# Side-chain replacements in a minibinder against Rothia RNA polymerase subunit beta

The target, from DNA-directed RNA polymerase subunit beta of Rothia, possibly a single domain: MSERERAETAQTQPEQQTQPEAQNQPEVGSQPGGLTPVERRILEVERRRFKHQGSKEKAIIAAGFTPIAYYQRLNVMLDDERVRAAAPQIIDVLRARRDTD

The starting binder, 93 residues long: SKEEKIKILEEVKKLFMEMILTHDEGENDKLEKKILDKLDKLAKEMGGSKEAIELIKELVEIVKAYNKKDNDDYDNDEAYAEVSSIIEKLKKQ

Co-folded model of the target and the binder:
Amino acid sequence: MSERERAETAQTQPEQQTQPEAQNQPEVGSQPGGLTPVERRILEVERRRFKHQGSKEKAIIAAGFTPIAYYQRLNVMLDDERVRAAAPQIIDVLRARRDTD
Amino acid sequence: SKEEKIKILEEVKKLFMEMILTHDEGENDKLEKKILDKLDKLAKEMGGSKEAIELIKELVEIVKAYNKKDNDDYDNDEAYAEVSSIIEKLKKQ
């Protein structure tokens, strides 16, 4: 039973195939907008002004993430068109910065 | 000239983008100064247009407020959108 050649589908983005936002976006509380609660918390941290990196790290931890998990998830979010639609300006800024570093 | 105006405005947009991504107080102060110096030059060159001066003043206030805030009341996404909108309006002046 080989498989699951679904892997070859470039649409490994389940949110495009998962129409019920309340299902694949766990803990969604029926807030349609294309963002899960986890994604929303990450963007809330990203949209805040921090004068020091240590202050940002404290906010990341207070939001319920380790710094490693936070940035791993943020990196995935940068390439997600659904997330970009919800916060286009900050996503474009973050992507552009990575391209020039 | 119009080309010089557009060049200055794009430089301001890029500097503000760097402010959003930089969590270092000293670096952000340097970026703010660069932005304000460029906007001061632009204001002197466009001083004959009341609408342009008002837009430049609004942009100055946004940048200064952003640099002073270390709090929840400034949304980076919204701030960048406001800055970009004003810059596009100035390009058309």

The target site has two parts. Glu46 to Lys56 runs through a loop between helices and is rich in positive charge. Ala87 to Arg97 is mostly helical and offers the hydrophobic Ile90, Val93 and Leu94. All structures and binding effects here are computed rather than measured, so they may be mistaken.

## Aspartate 75 to phenylalanine

The binder's loop residue Asp75 forms a salt bridge with target Arg47. According to the prediction, this variant binds worse than the starting design, our running best. It has no reliable docked position, plausibly because phenylalanine cannot pair with arginine's charge as aspartate does.

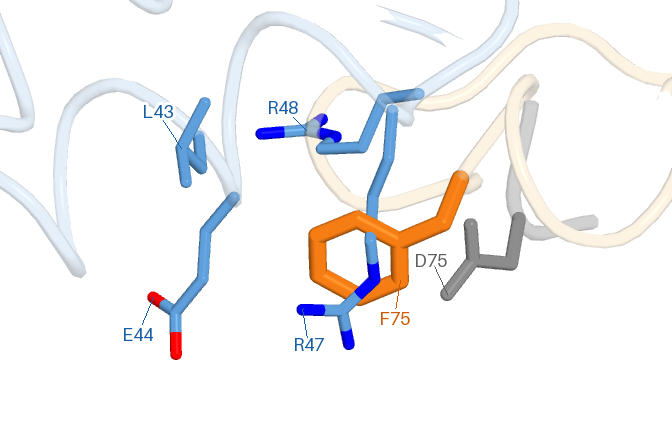
Aspartate 75 to phenylalanine, overlaid on the earlier pose near Glu44, Arg47 and Arg48, with the old side chain gray, the new one orange and target residues blue. Here and below, any dashes link polar atoms that lie close in one sampled model; the discussion ignores those that don't recur across predictions.

## Leucine 21 to arginine

Leu21, in the binder's first helix, rests against target Val93, Leu94 and Arg97. This replacement is expected to weaken the complex greatly. The pose becomes uncertain, probably because a positive charge suits neither the hydrophobic patch nor the neighboring arginine.

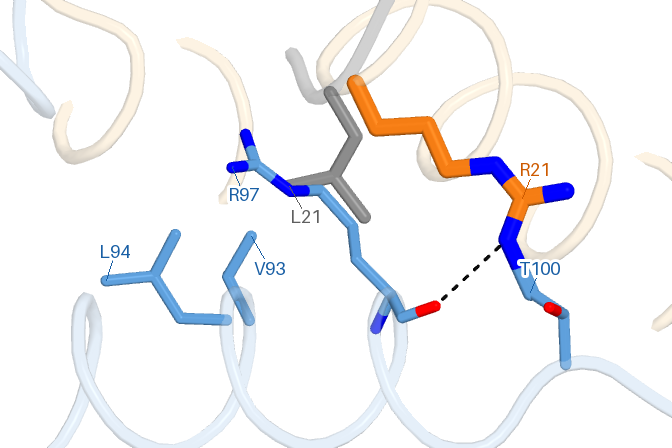
Leucine 21 to arginine beside target Val93, Leu94 and Arg97.

## Tyrosine 80 to asparagine

Tyr80, in the binder's fourth helix, leans on target Val93. Asparagine here is a predicted setback for binding. No convincing arrangement emerges, and a small polar side chain likely covers this surface poorly.

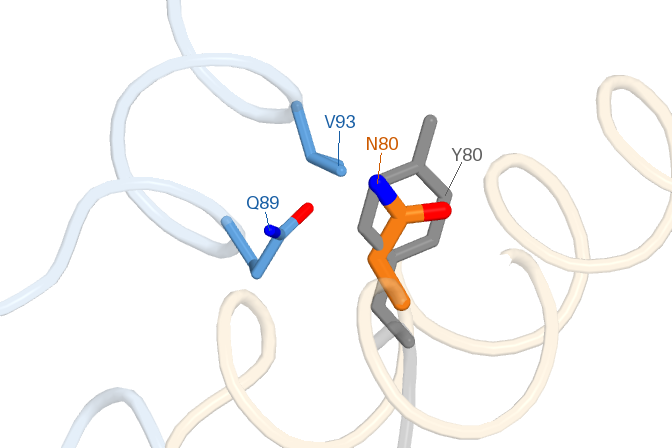
Tyrosine 80 to asparagine, overlaid on the earlier pose near target Gln89 and Val93.

## Lysine 68 to glutamine

The binder's loop residue Lys68 only grazes target Lys51. When you put glutamine here, predicted affinity roughly holds. Gln68 is just as peripheral, which may explain the tolerance, although binder Asn28 gains a hydrogen bond to target Arg49. The replacement is not kept.

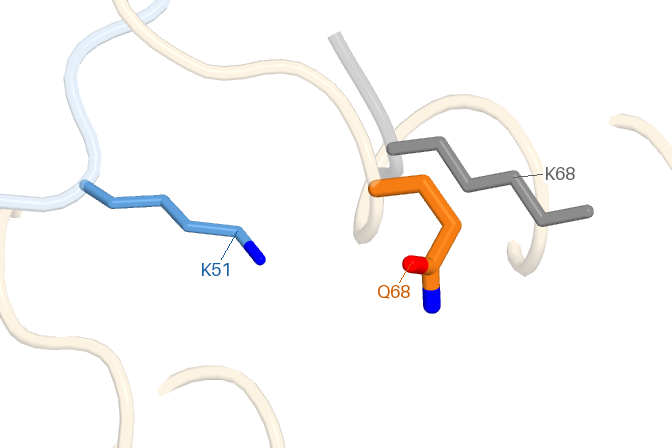
Lysine 68 to glutamine beside target Lys51.

## Aspartate 70 to leucine, tyrosine 80 to aspartate

Binder Asp70, in a loop, touches target Lys51 and hydrogen-bonds to its backbone, while Tyr80 contacts target Val93. With both replacements, the modelled hold on the target loosens sharply. The binder's placement is unclear. Losing the hydrogen bond or swapping the ring for a charge could each be responsible.

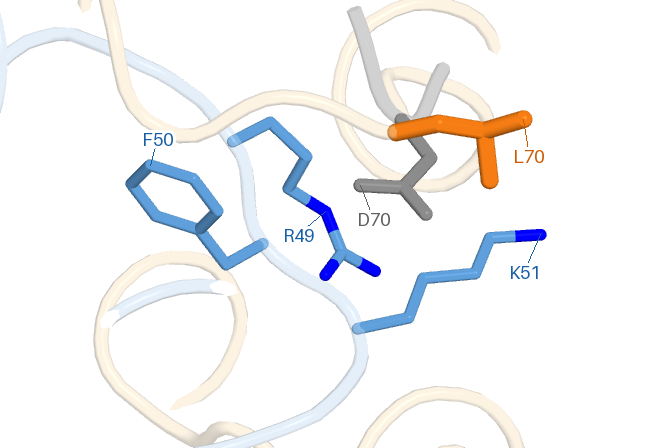
Aspartate 70 to leucine, overlaid on the earlier pose near target Arg49, Phe50 and Lys51.

## Leucine 21 to isoleucine, aspartate 24 to threonine

Binder Leu21 sits on the target's Val93 patch, and loop residue Asp24 brushes target Lys51. As for this pair, the binder ends up binding worse in the prediction, without a dependable pose. Isoleucine's branching may fit the patch poorly, but its effect cannot be separated from threonine's.

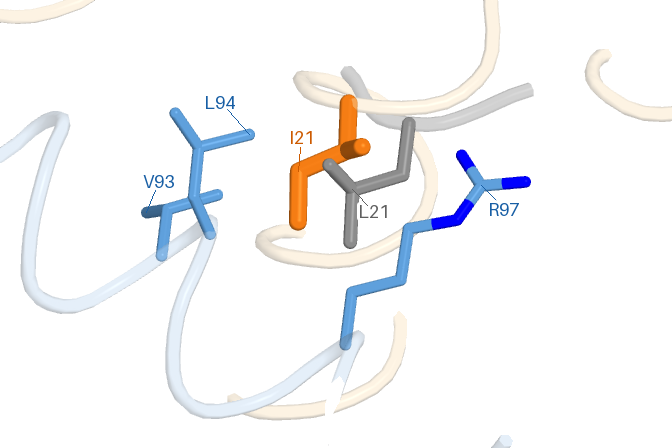
Leucine 21 to isoleucine beside target Val93, Leu94 and Arg97.

## Tyrosine 80 to phenylalanine

Binder Tyr80 contacts target Val93. According to the prediction, the phenylalanine variant binds about as well as the running best. The ring now lies against target Gln89 and Ile90, and binder Asn28 takes over Asn67's hydrogen bond to target Arg49. Given the asparagine result, the ring seems to matter more than the hydroxyl. Tyrosine stays.

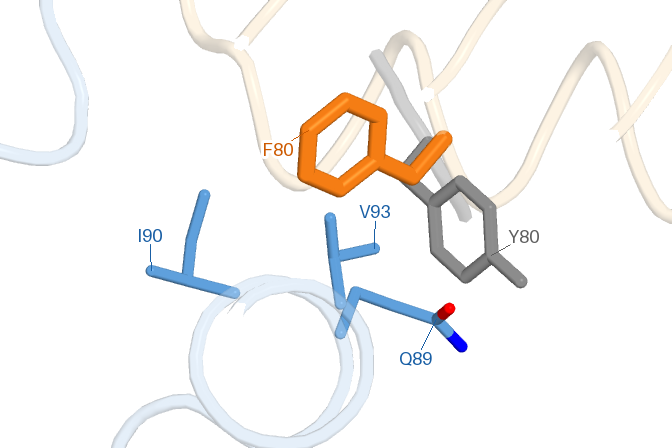
Tyrosine 80 to phenylalanine beside target Gln89, Ile90 and Val93.

## Methionine 17 to glutamine

Met17, in the binder's first helix, also touches target Val93. This replacement is expected to strengthen the complex, and the variant becomes the running best. Gln17 keeps the same contact, so the contacts do not explain the gain. Perhaps a polar tip suits the edge of the patch.

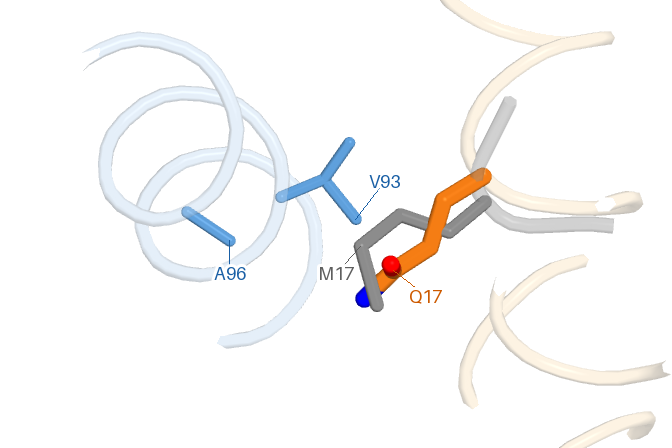
Methionine 17 to glutamine beside target Val93 and Ala96.

## Glutamate 25 to phenylalanine

Glu25, in the binder's second helix, touches target Lys51 and His52, making a salt bridge and a backbone hydrogen bond with the lysine. Phenylalanine here is a major predicted setback. The docking becomes doubtful, likely because a bulky neutral ring replaces the lysine's charge partner.

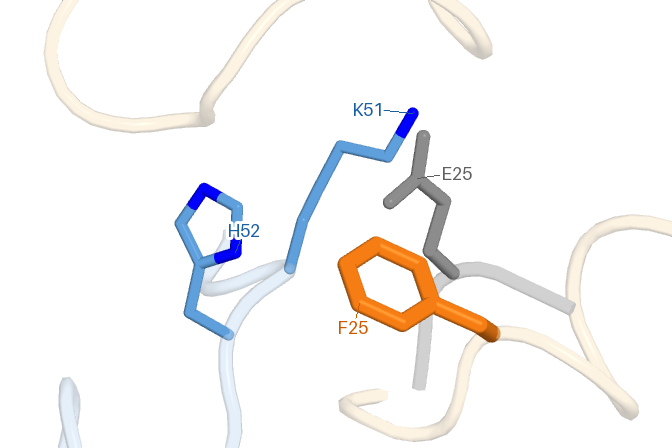
Glutamate 25 to phenylalanine beside target Lys51 and His52.

## Leucine 21 to alanine

Binder Leu21 covers target Val93, Leu94 and Arg97, and its backbone now hydrogen-bonds to that arginine. When you put alanine here, predicted affinity falls and no clear pose remains. A methyl group is probably too small to cover the patch.

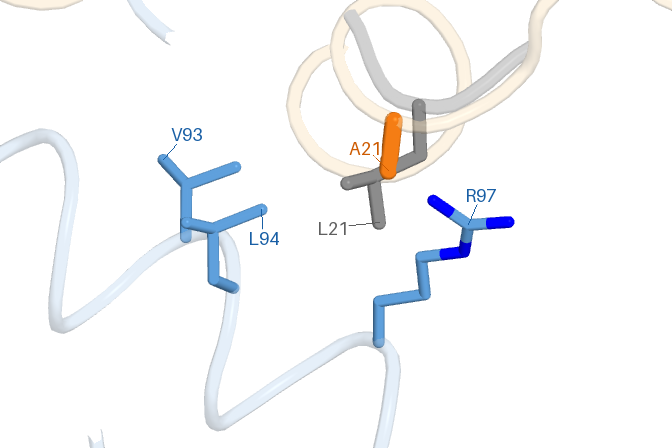
Leucine 21 to alanine beside target Val93, Leu94 and Arg97.

## Aspartate 72 to tryptophan

In the running best, the binder's loop residue Asp72 only skims target Arg48 and Arg49. With tryptophan, the computed hold loosens considerably, and the pose is unreliable. Such light contact hardly explains this, though losing negative charge near arginines or crowding the loop might.

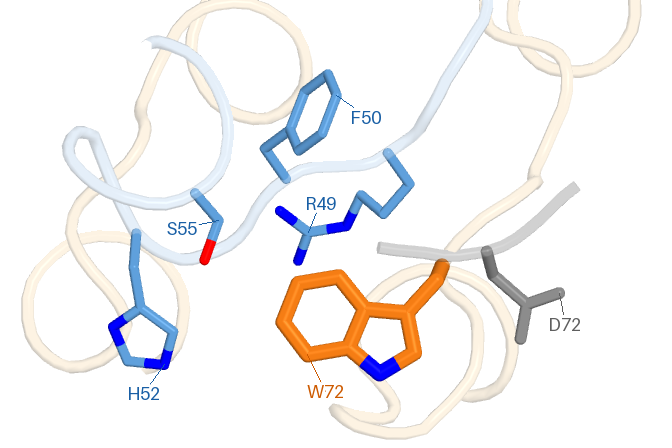
Aspartate 72 to tryptophan, overlaid on the earlier pose near target Arg49, Phe50 and His52.

## Glutamine 17 to methionine, lysine 69 to asparagine

Binder Gln17 touches target Val93, and the loop backbone at Lys69 hydrogen-bonds to target Arg49. The binder ends up binding much worse in the prediction, with no settled placement. Restoring methionine undoes an earlier gain, and asparagine may also reshape the loop, but their shares are unknown.

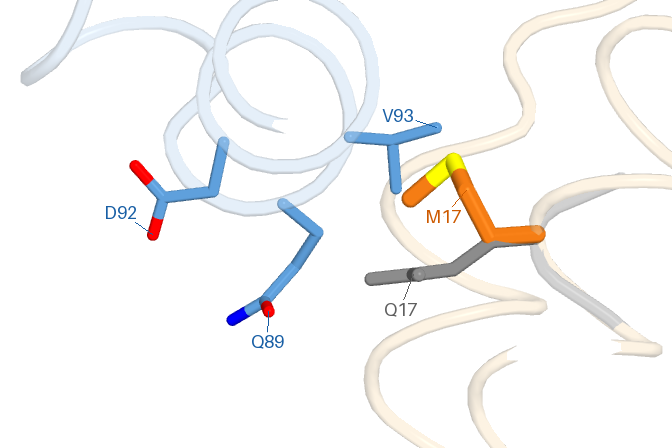
Glutamine 17 to methionine, overlaid on the earlier pose near target Gln89, Asp92 and Val93.

## Lysine 14 to arginine, aspartate 77 to glutamate

Lys14, in the binder's first helix, has no lasting target contact. Asp77, in the fourth, touches target Ala87, Gln89 and Ile90 and hydrogen-bonds to the backbone of the latter two. According to the prediction, this variant binds far better, and both replacements carry forward.

Glu77 keeps those bonds and also reaches target Arg47 and Pro88. Arg14 makes no lasting contact, and binder Leu21 loses its hydrogen bond to target Arg97. The longer acid spanning both parts of the site is a plausible cause, but neither replacement is tested alone.

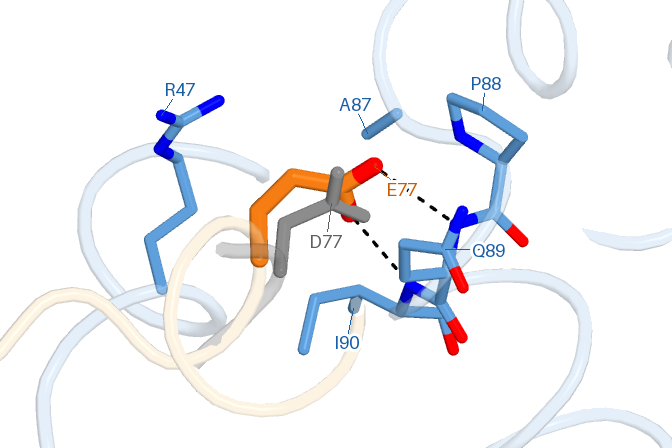
Aspartate 77 to glutamate among target Arg47, Ala87, Pro88, Gln89 and Ile90.

## Asparagine 76 to aspartate

Asn76, in the binder's fourth helix, hydrogen-bonds to the target backbone at Glu46, Arg47 and Arg48, and touches Arg47 and Ile90. This replacement is expected to weaken the complex severely, and it yields no trustworthy pose. Asparagine's amide can donate hydrogen bonds to backbone carbonyls and aspartate cannot, which likely outweighs any attraction to the arginines.

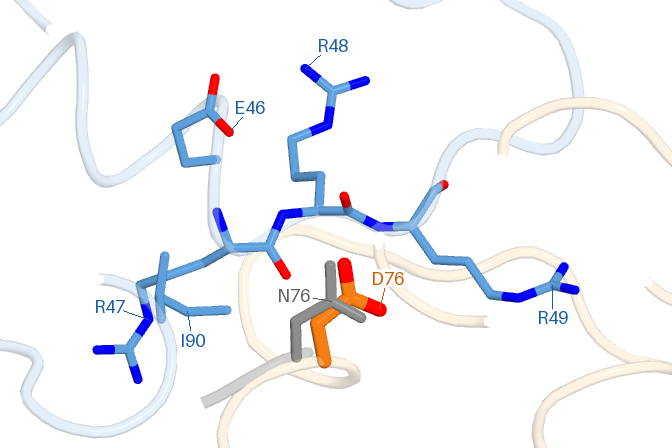
Asparagine 76 to aspartate, overlaid on the earlier pose near target Glu46, Arg47, Arg48 and Ile90.

## Aspartate 72 to glutamate

Binder Asp72 by now has no persistent target contact. Glutamate here is a neutral change for predicted binding and is not kept. It makes no lasting contact either, but unlike tryptophan it preserves the charge and adds little bulk, which may be why it is tolerated.

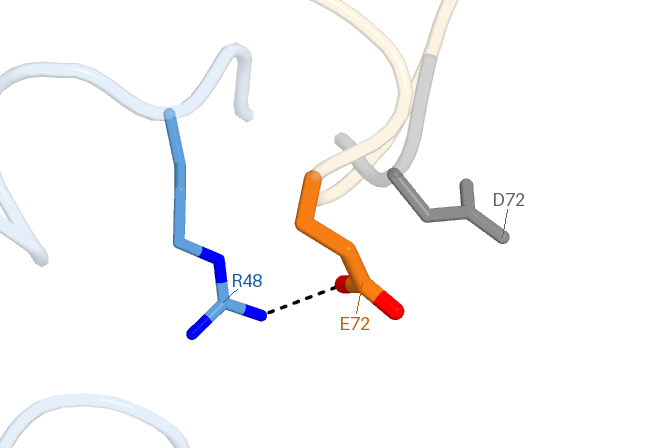
Aspartate 72 to glutamate near target Arg48.

## Aspartate 73 to glutamate

The neighboring binder residue Asp73 also lacks a stable target contact. When you put glutamate here, predicted affinity rises substantially, giving a new running best.

Glu73 makes no steady contact itself. Elsewhere, binder Asn28 replaces Asn67 in hydrogen-bonding to target Arg49, Tyr80 gains contact with target Ile90, and Asn71 leaves target Phe50. The loop may settle differently, but similar shifts accompanied the neutral Phe80 variant, so they do not fully explain the gain.

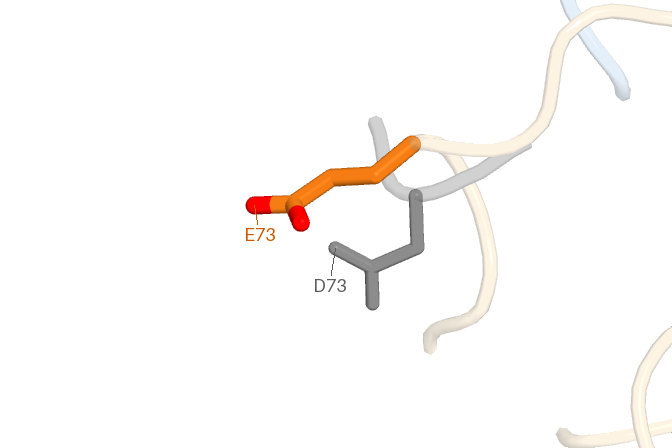
Aspartate 73 to glutamate, with no target residue close enough to draw.

## Leucine 21 to tyrosine, glutamate 77 to methionine

Binder Leu21 touches target Val93 and Arg97, while Glu77 spans target Arg47 and Ala87 to Ile90, with hydrogen bonds to the Gln89 and Ile90 backbone. With both replacements, the modelled hold loosens markedly.

Tyr21 adds contact with target Leu94 and a backbone hydrogen bond to Arg97. Met77 reaches target Val93 but loses Ala87, Pro88 and both hydrogen bonds. Binder Gln17 and Tyr80 also lose contacts, while Glu25 gains one with target Lys51. The missing hydrogen bonds are a likely cause, though tyrosine may contribute.

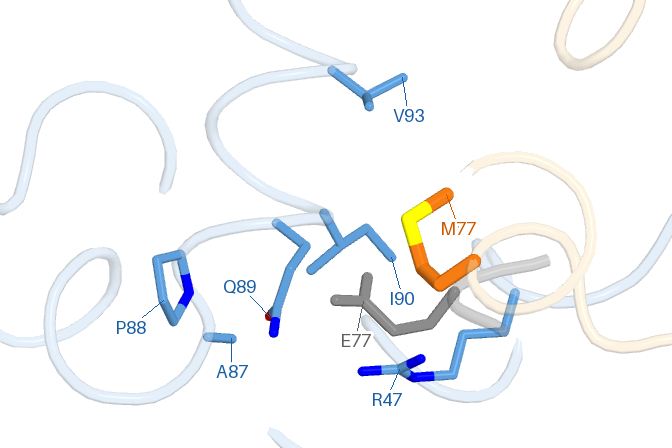
Glutamate 77 to methionine among target Arg47, Ala87, Pro88, Gln89, Ile90 and Val93.

## What this target wants from a binder

The best design carries Arg14, Gln17, Glu73 and Glu77. It has a confidently modelled interface and is predicted to bind far better than the starting design.

Its sequence: SKEEKIKILEEVKRLFQEMILTHDEGENDKLEKKILDKLDKLAKEMGGSKEAIELIKELVEIVKAYNKKDNDEYDNEEAYAEVSSIIEKLKKQ

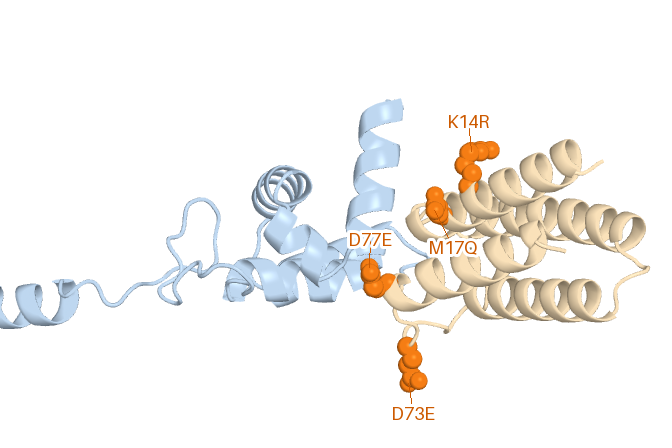
The final complex, with the target pale blue, the binder pale orange and the changed side chains as orange spheres.

Along the target's basic stretch, the predictions favor acids and well-placed hydrogen bonds. Binder Asp75 pairs with target Arg47, Asn76 supplies an amide to the target backbone, and Glu25 is preferred over phenylalanine beside target Lys51 and His52. Binder His23, Asn28 and Tyr66 also engage this stretch, though they are never varied.

On the helical patch, the predictions favor binder Leu21 and Gln17 against target Val93, an aromatic ring at binder position 80, and an acid at 77 that bonds to the target's Gln89 and Ile90 backbone. Glutamate is favored at binder position 73 despite making no steady contact.

The changes that the predictions disfavor are large aromatics in place of the binder's acids at 25, 72 and 75, aspartate at 76, arginine or alanine at 21, and a small polar residue at 80.